Mutations in a minibinder designed against a Pseudomonas virulence factor

A phenylalanine on a helix is the only aromatic residue in this site on the target, a quorum-sensing-regulated virulence factor from Pseudomonas. Charged residues lie beside it, and loops contribute glutamines, methionines and a serine. Nothing here has been tested in an assay: all structures and effects on binding are computed.

Target sequence: MPIPMLRPARRLGATLLLAAAAFASLQPQARAEDEATFLKESAAFFEQQSKQLPVQVDQVTRLENVRLDTDSKVLHYRYGLSSMKAEGMQASALDKFKSEQRARLERATCQQPALLQRIREHGIRVAHDYDGSDGKPLASIEIDPQTLQCQG

Starting binder, 69 residues: MLSAEEILKELKKLSFEEQQEALKIIVEIYEENKGDEKVSEAYGELMASFSDFGENGKKYIKEQMKKNQ

In silico complex, binder last:
Amino acid sequence: MPIPMLRPARRLGATLLLAAAAFASLQPQARAEDEATFLKESAAFFEQQSKQLPVQVDQVTRLENVRLDTDSKVLHYRYGLSSMKAEGMQASALDKFKSEQRARLERATCQQPALLQRIREHGIRVAHDYDGSDGKPLASIEIDPQTLQCQG
Amino acid sequence: MLSAEEILKELKKLSFEEQQEALKIIVEIYEENKGDEKVSEAYGELMASFSDFGENGKKYIKEQMKKNQ
Repeated sequence: MPIPMLRPARRLGATLLLAAAAFASLQPQARAEDEATFLKESAAFFEQQSKQLPVQVDQVTRLENVRLDTDSKVLHYRYGLSSMKAEGMQASALDKFKSEQRARLERATCQQPALLQRIREHGIRVAHDYDGSDGKPLASIEIDPQTLQCQG
Repeated sequence: MLSAEEILKELKKLSFEEQQEALKIIVEIYEENKGDEKVSEAYGELMASFSDFGENGKKYIKEQMKKNQ
């Protein structure tokens, strides 16, 4: 009986959109002067956002966790995929998935210039970690905003 | 005649449940044919396109939230 799960009270996607917009709205100059405080406050922000997870962000993807590791300065997004098992996946399928997914994630990052500016300023890298539907690690895609090239 | 882009465009119009049914079919085709490297490559490309619904999914979810306000 999956029909009741289509009811709209499930906070679908709002956490992801709110997290990106709120993080991008932090005052950059004040944070650049006190990086340790910025990282600590940003980590607390994402910890609070993770309390609203998991949420379905698209047809195949559930966002399970968002966490800023202040020691490594990596913003970790962890996703569960609903239809792709990691175990037994053919190497050519995985390679194509990763290359196409990386391109899409880079475009999405470039389409959020306020976020991109903030993570560049603080040397924050972004990791997107995907678990298959079997709960096993499938792919890890890291975006380094220092090397990311955007059109326009 | 139908490209992956055209298939995904039509799938984006479907309800969440209908898209999940289509995904089951895609997975079944892959599992039955994954010894064929071209099928496996197409599967990886297609499944990444569903996952790229992350941006389109954000729009879909945002629109669903507006309906509840």

The binder meets the target mainly through its second and third helices. Helix 2 runs past target Gln59, Val60, Ser83 and Gln90, while helix 3 also covers target Met84, Phe97, Glu100 and Arg104. Each trial mutates the best design so far and is compared with it.

Should Val27→Asn/Ser49→Lys be made, recognition of the target is predicted to improve. On helix 2, Val27 rests against target Ser83, whereas the asparagine hydrogen-bonds to that residue's backbone, a natural partner for an amide. On helix 3, Ser49 gives up a hydrogen bond to target Arg104, and the lysine only grazes target Glu100. Binder Gln19 loses its hydrogen bond to target Gln59, and binder Leu23 its contact with target Val60. Neither mutation can be credited alone, and both are carried forward.

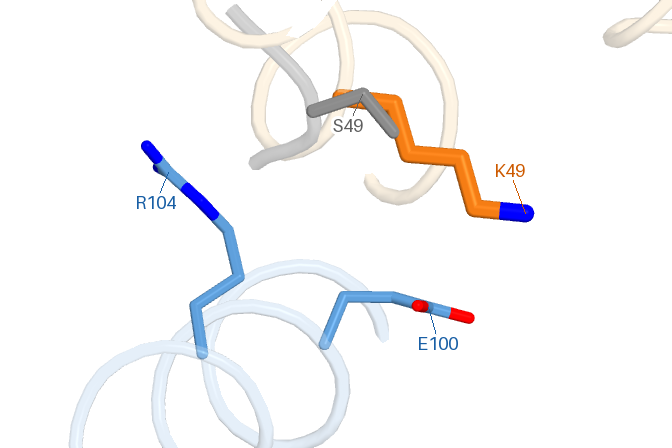
Ser49→Lys near target Glu100 and Arg104, with the old side chain gray, the new one orange and target residues blue. These views use one predicted model apiece and draw its polar contacts as dashes; some don't hold up in repeat predictions, and the text doesn't count them.

The complex with the binder bearing Tyr30→Asn/Glu41→Asp is expected to be far looser than with the best design so far. Tyr30 lies against target Met89 and Gln90 and hydrogen-bonds to the latter's backbone, while Glu41 only skims target Ser92 and Lys96. The variant cannot be placed reliably, perhaps because asparagine lacks tyrosine's reach, although the two effects are not separated. The pair is dropped.

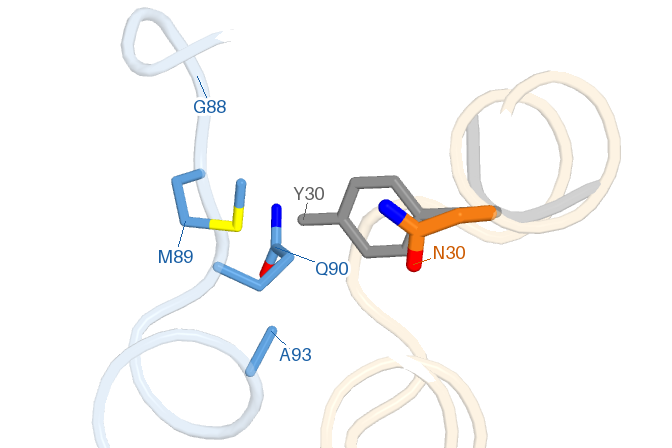
Tyr30→Asn beside target Gly88, Met89, Gln90 and Ala93.

With Asn27→Lys/Ala48→Gly, the modelled complex seems more loosely bound. Lys27 loses the hydrogen bond to the backbone of target Ser83, and Gly48 lacks the methyl group that sits against target Phe97 and Glu100. Either loss could matter. Binder Tyr43 gains a hydrogen bond to the target Ser83 backbone and binder Met65 meets target Arg11, but these do not compensate, and neither mutation is kept.

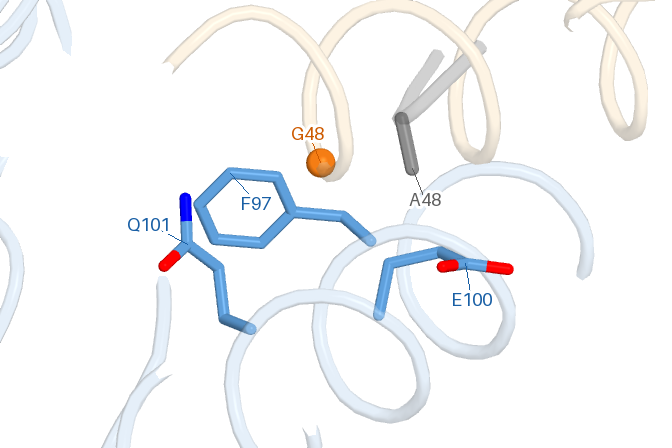
Ala48→Gly facing target Phe97, Glu100 and Gln101.

Predicted affinity following Leu8→Ile turns out about the same. Position 8 is on helix 1, and neither of these similar hydrophobic residues makes lasting contact with the target. Leu8 stays.

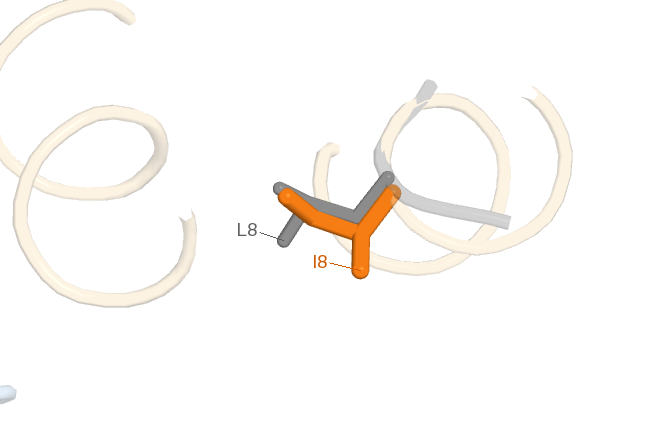
Leu8→Ile, with no target residue close enough to be drawn.

Should Ser40→Val be made, recognition is expected to deteriorate sharply. Ser40, on helix 3, sits against target Gln90, and the variant has no dependable binding arrangement. A branched, nonpolar side chain may crowd this polar loop residue where a small serine fits. Ser40 is retained.

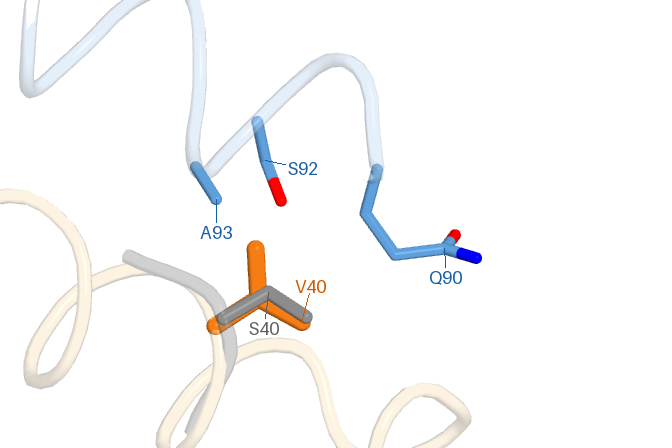
Ser40→Val near target Gln90, Ser92 and Ala93.

The complex bearing Ile61→Phe is predicted to be about as tight as that of the best design so far. On helix 3, Ile61 contacts target Gln56 and Asp58, while the phenylalanine instead meets target Ile3 and Leu6. These hydrophobic partners suit an aromatic ring, but the exchange brings no evident benefit and is not adopted.

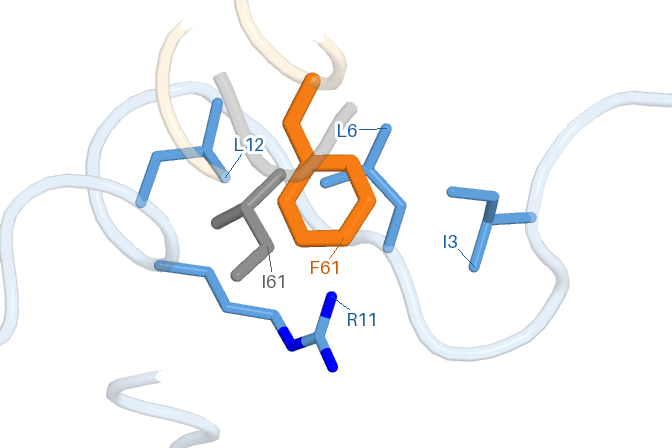
Ile61→Phe with target Ile3, Leu6, Arg11 and Leu12.

With Phe16→Arg, the computed complex seems about as tightly bound. On helix 2, the ring's contact with target Gln59 gives way to a hydrogen bond from the arginine's backbone to the same residue, and binder Ile61 leaves target Asp58. The gains and losses may roughly cancel, and Phe16 stays.

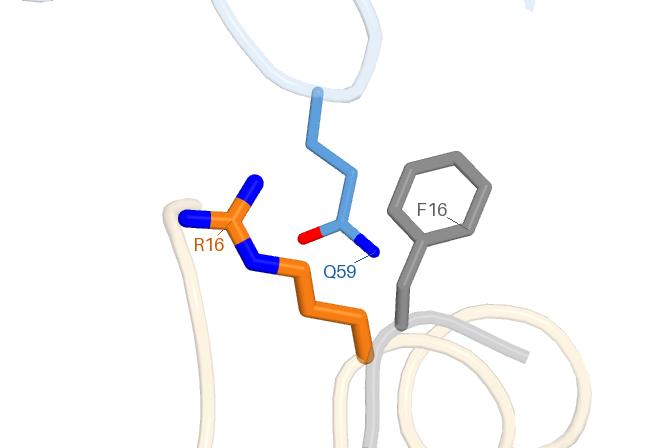
Phe16→Arg beside target Gln59.

Modelled affinity following Phe16→Leu/Gly54→Thr is essentially unchanged. The smaller Leu16 only brushes target Gln59, and position 54 on helix 3 has no persistent target contact before or after. Binder Met47 gains contact with target Ser83, while binder Ile61 again leaves target Asp58. The ring at position 16 thus appears dispensable, but the pair is not carried forward.

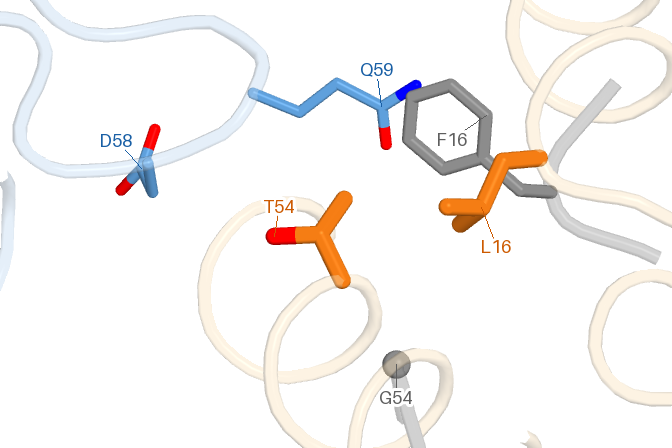
Phe16→Leu/Gly54→Thr with target Asp58 and Gln59.

Should Glu37→Leu/Gly54→Tyr be made, predicted recognition deteriorates greatly. Both positions are on helix 3, where Glu37 touches target Ser92 only lightly and Gly54 has no regular partner on the target. No trustworthy placement emerges for the variant, and these sparse contacts do not explain why. Both mutations are discarded.

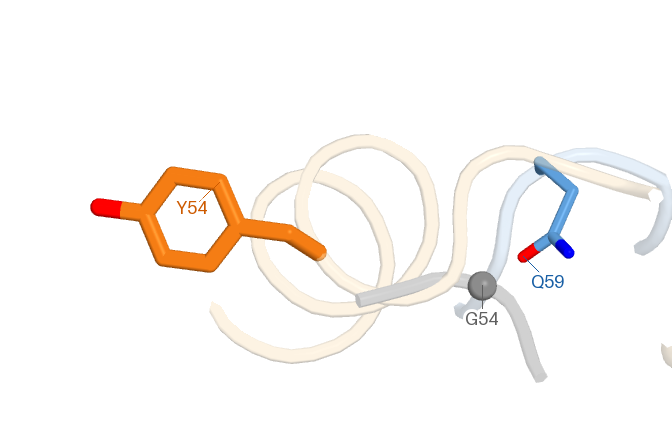
Gly54→Tyr near target Gln59.

The complex with the binder bearing Phe53→Leu is predicted to be tighter than with the best design so far. Phe53, on helix 3, makes only marginal contact with target Gln59, whereas Leu53 hydrogen-bonds to it through the binder backbone. Since the leucine side chain cannot form this bond, its smaller size may let the main chain approach more closely. Leu53 is carried forward.

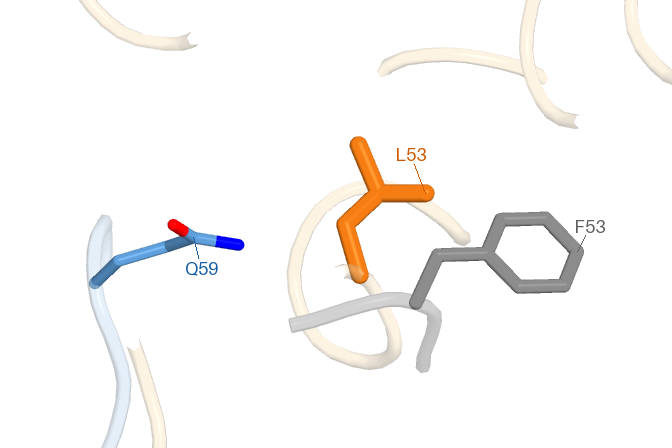
Phe53→Leu beside target Gln59.

With Gln19→Tyr/Tyr30→Trp, the modelled complex seems much more loosely bound. On helix 2, Gln19 scarcely reaches target Gln59, but Tyr30 both rests on target Gln90 and hydrogen-bonds to its backbone. The variant has no reliable position on the target. Tryptophan is bulkier and lacks the hydroxyl, a plausible cause, though Tyr19 may contribute. The pair is dropped.

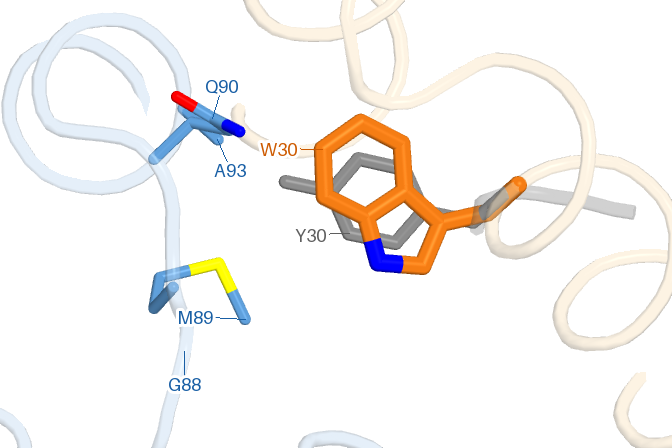
Tyr30→Trp with target Gly88, Met89, Gln90 and Ala93.

Computed affinity following Glu37→Gly turns out far lower. In the best design so far, Glu37 lies against target Ser92, and without it the binder cannot be positioned with confidence. That modest contact seems too little to account for the loss. Glutamate near the start of a helix tends to stabilize it, so glycine here, and perhaps leucine earlier, may unsettle the beginning of helix 3. Glu37 stays.

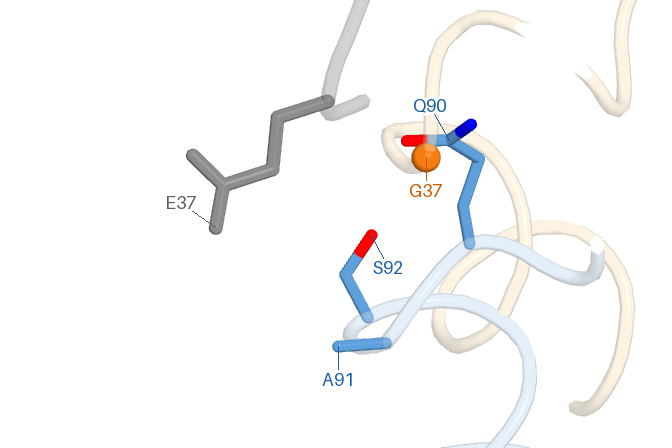
Glu37→Gly near target Gln90, Ala91 and Ser92.

Should Ala42→Leu be made, recognition is expected to improve. Neither residue at this helix 3 position steadily touches the target, and the only contact change is that binder Ser51 no longer packs against target Asp58. The contacts therefore do not explain the gain, although leucine might fill space between the binder's own helices. Leu42 is carried forward.

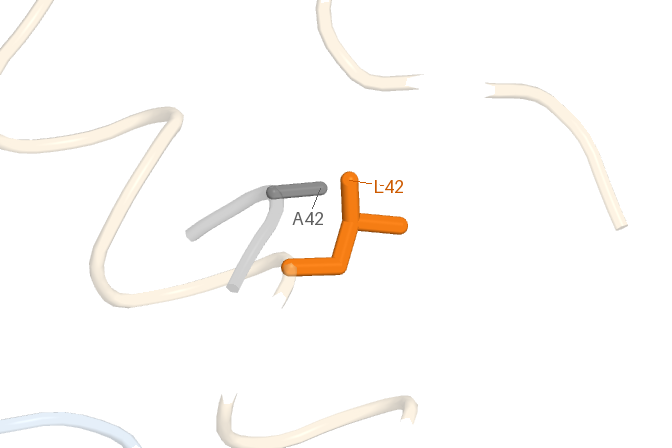
Ala42→Leu, with no target residue near enough to be drawn.

The complex bearing Ala48→Ser is predicted to be looser than that of the best design so far. Serine keeps alanine's contacts with target Phe97 and Glu100 and its backbone hydrogen bond to target Arg104, and adds hydrogen bonds to the side chain and backbone of target Gln101. However, binder Lys49 loses its packing against target Glu100, and binder Leu53 its bond to target Gln59. The hydroxyl may be costly to bury or may nudge the helix, so extra hydrogen bonds need not be a net gain. Ala48 is retained.

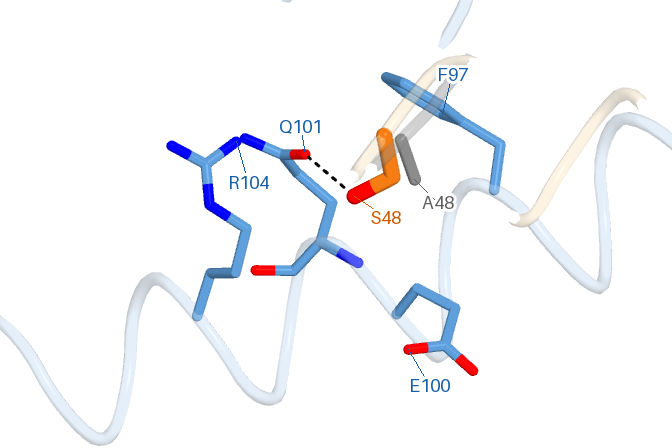
Ala48→Ser facing target Phe97, Glu100, Gln101 and Arg104.

With Ser51→Trp, the computed complex seems more loosely bound. Ser51, on helix 3, hydrogen-bonds to target Asp58, whereas tryptophan lies against target Asp58 and Arg104. Binder Glu45 gains contact with target Lys96, but binder Asp52 loses its salt bridge to target Arg104. The large ring appears to displace polar interactions worth more than its packing, and Ser51 stays.

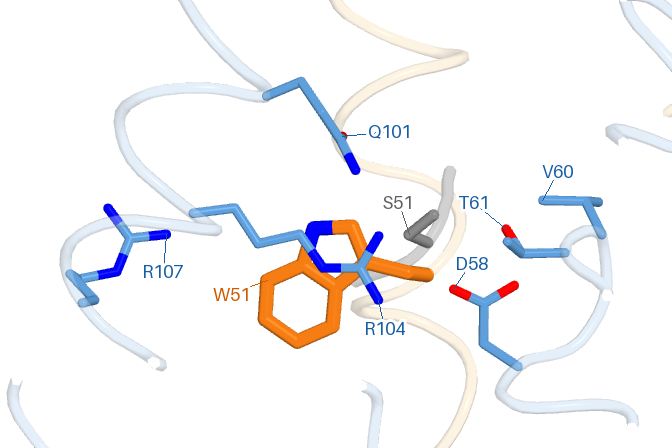
Ser51→Trp among target Asp58, Val60, Thr61, Gln101, Arg104 and Arg107.

Predicted affinity following Tyr30→Phe turns out far lower. Removing only the hydroxyl eliminates the hydrogen bond to the backbone of target Gln90, and the ring settles against target Met89 instead. The binder shifts, and its Leu53 loses the bond to target Gln59. This suggests that the hydroxyl holds the binder in register, consistent with the earlier pairs containing Asn30 or Trp30. Tyr30 is retained.

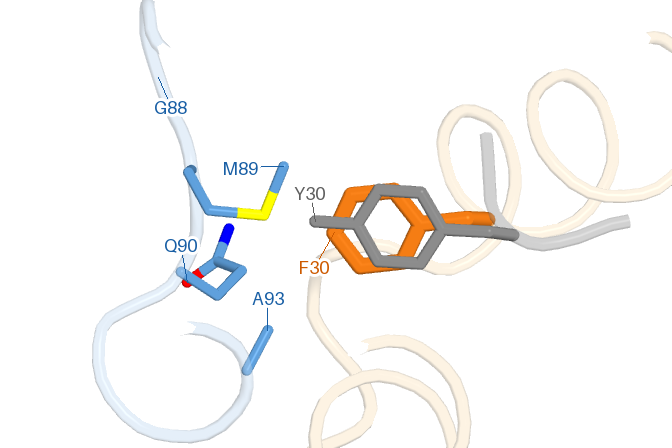
Tyr30→Phe beside target Gly88, Met89, Gln90 and Ala93.

Should Leu23→His/Glu37→Tyr be made, recognition is predicted to deteriorate severely. Leu23, on helix 2, rests against target Ser83, while Glu37 just reaches target Ser92. The variant yields no credible arrangement from which to read new contacts. Given the earlier results at position 37, losing the glutamate may be enough, leaving the effect of His23 unknown. Neither mutation is kept.

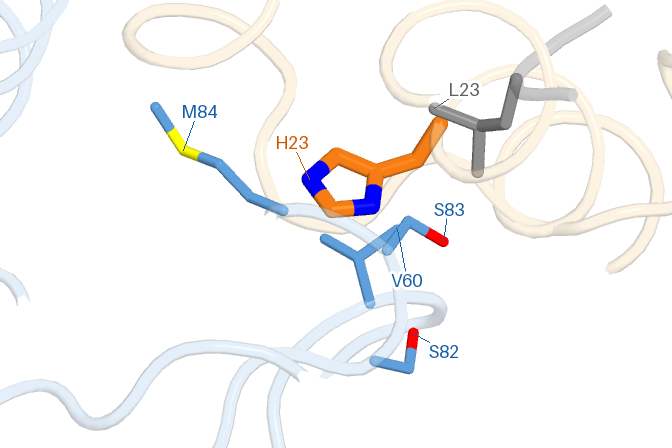
Leu23→His with target Val60, Ser82, Ser83 and Met84.

The best design overall carries Val27→Asn/Ala42→Leu/Ser49→Lys/Phe53→Leu. It is predicted to bind far better than the starting binder, and its interface is modelled with confidence.

Final binder: MLSAEEILKELKKLSFEEQQEALKIINEIYEENKGDEKVSELYGELMAKFSDLGENGKKYIKEQMKKNQ

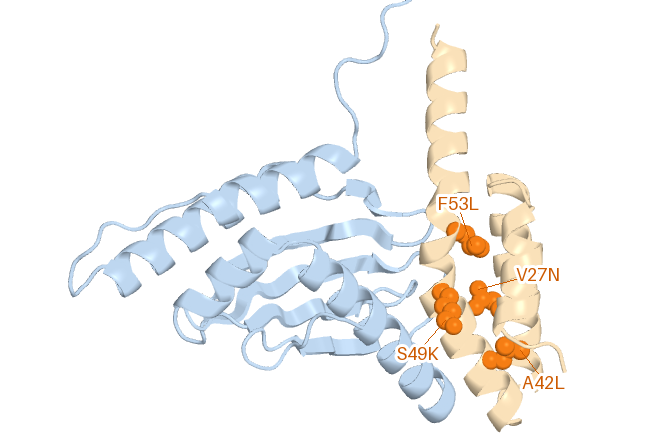
The final complex, with the target pale blue, the binder pale orange and side chains that differ from the start as orange spheres.

The predictions favor a binder that fits closely around the target's Gln90 loop. This calls for tyrosine at binder position 30 to reach the loop backbone, a small serine at 40, and glutamate at 37 near the start of helix 3. A single mutation at any of these brings a large predicted loss. Farther along helix 3, the predictions favor alanine at 48 against target Phe97 and Glu100, serine at 51 bonded to target Asp58, and leucine at 53, whose backbone meets target Gln59. Leucine is also preferred to alanine at binder position 42, which has no steady target partner.

Binder Asn27 and Lys49 are favored as a pair, and in the final model they form a hydrogen bond to the target Ser83 backbone and a salt bridge to target Glu100, respectively. Binder Tyr43, Met47 and Phe50 cover target Met89, Met84 and Val60, and binder Asp52 pairs with target Arg104, although no trial varies these positions. The substitutions tried at binder positions 8, 16 and 61 make little difference. The predictions argue against removing the hydroxyl at 30, replacing the glutamate at 37, adding bulk at 40 or 51, or making position 48 polar, even when the change creates new contacts.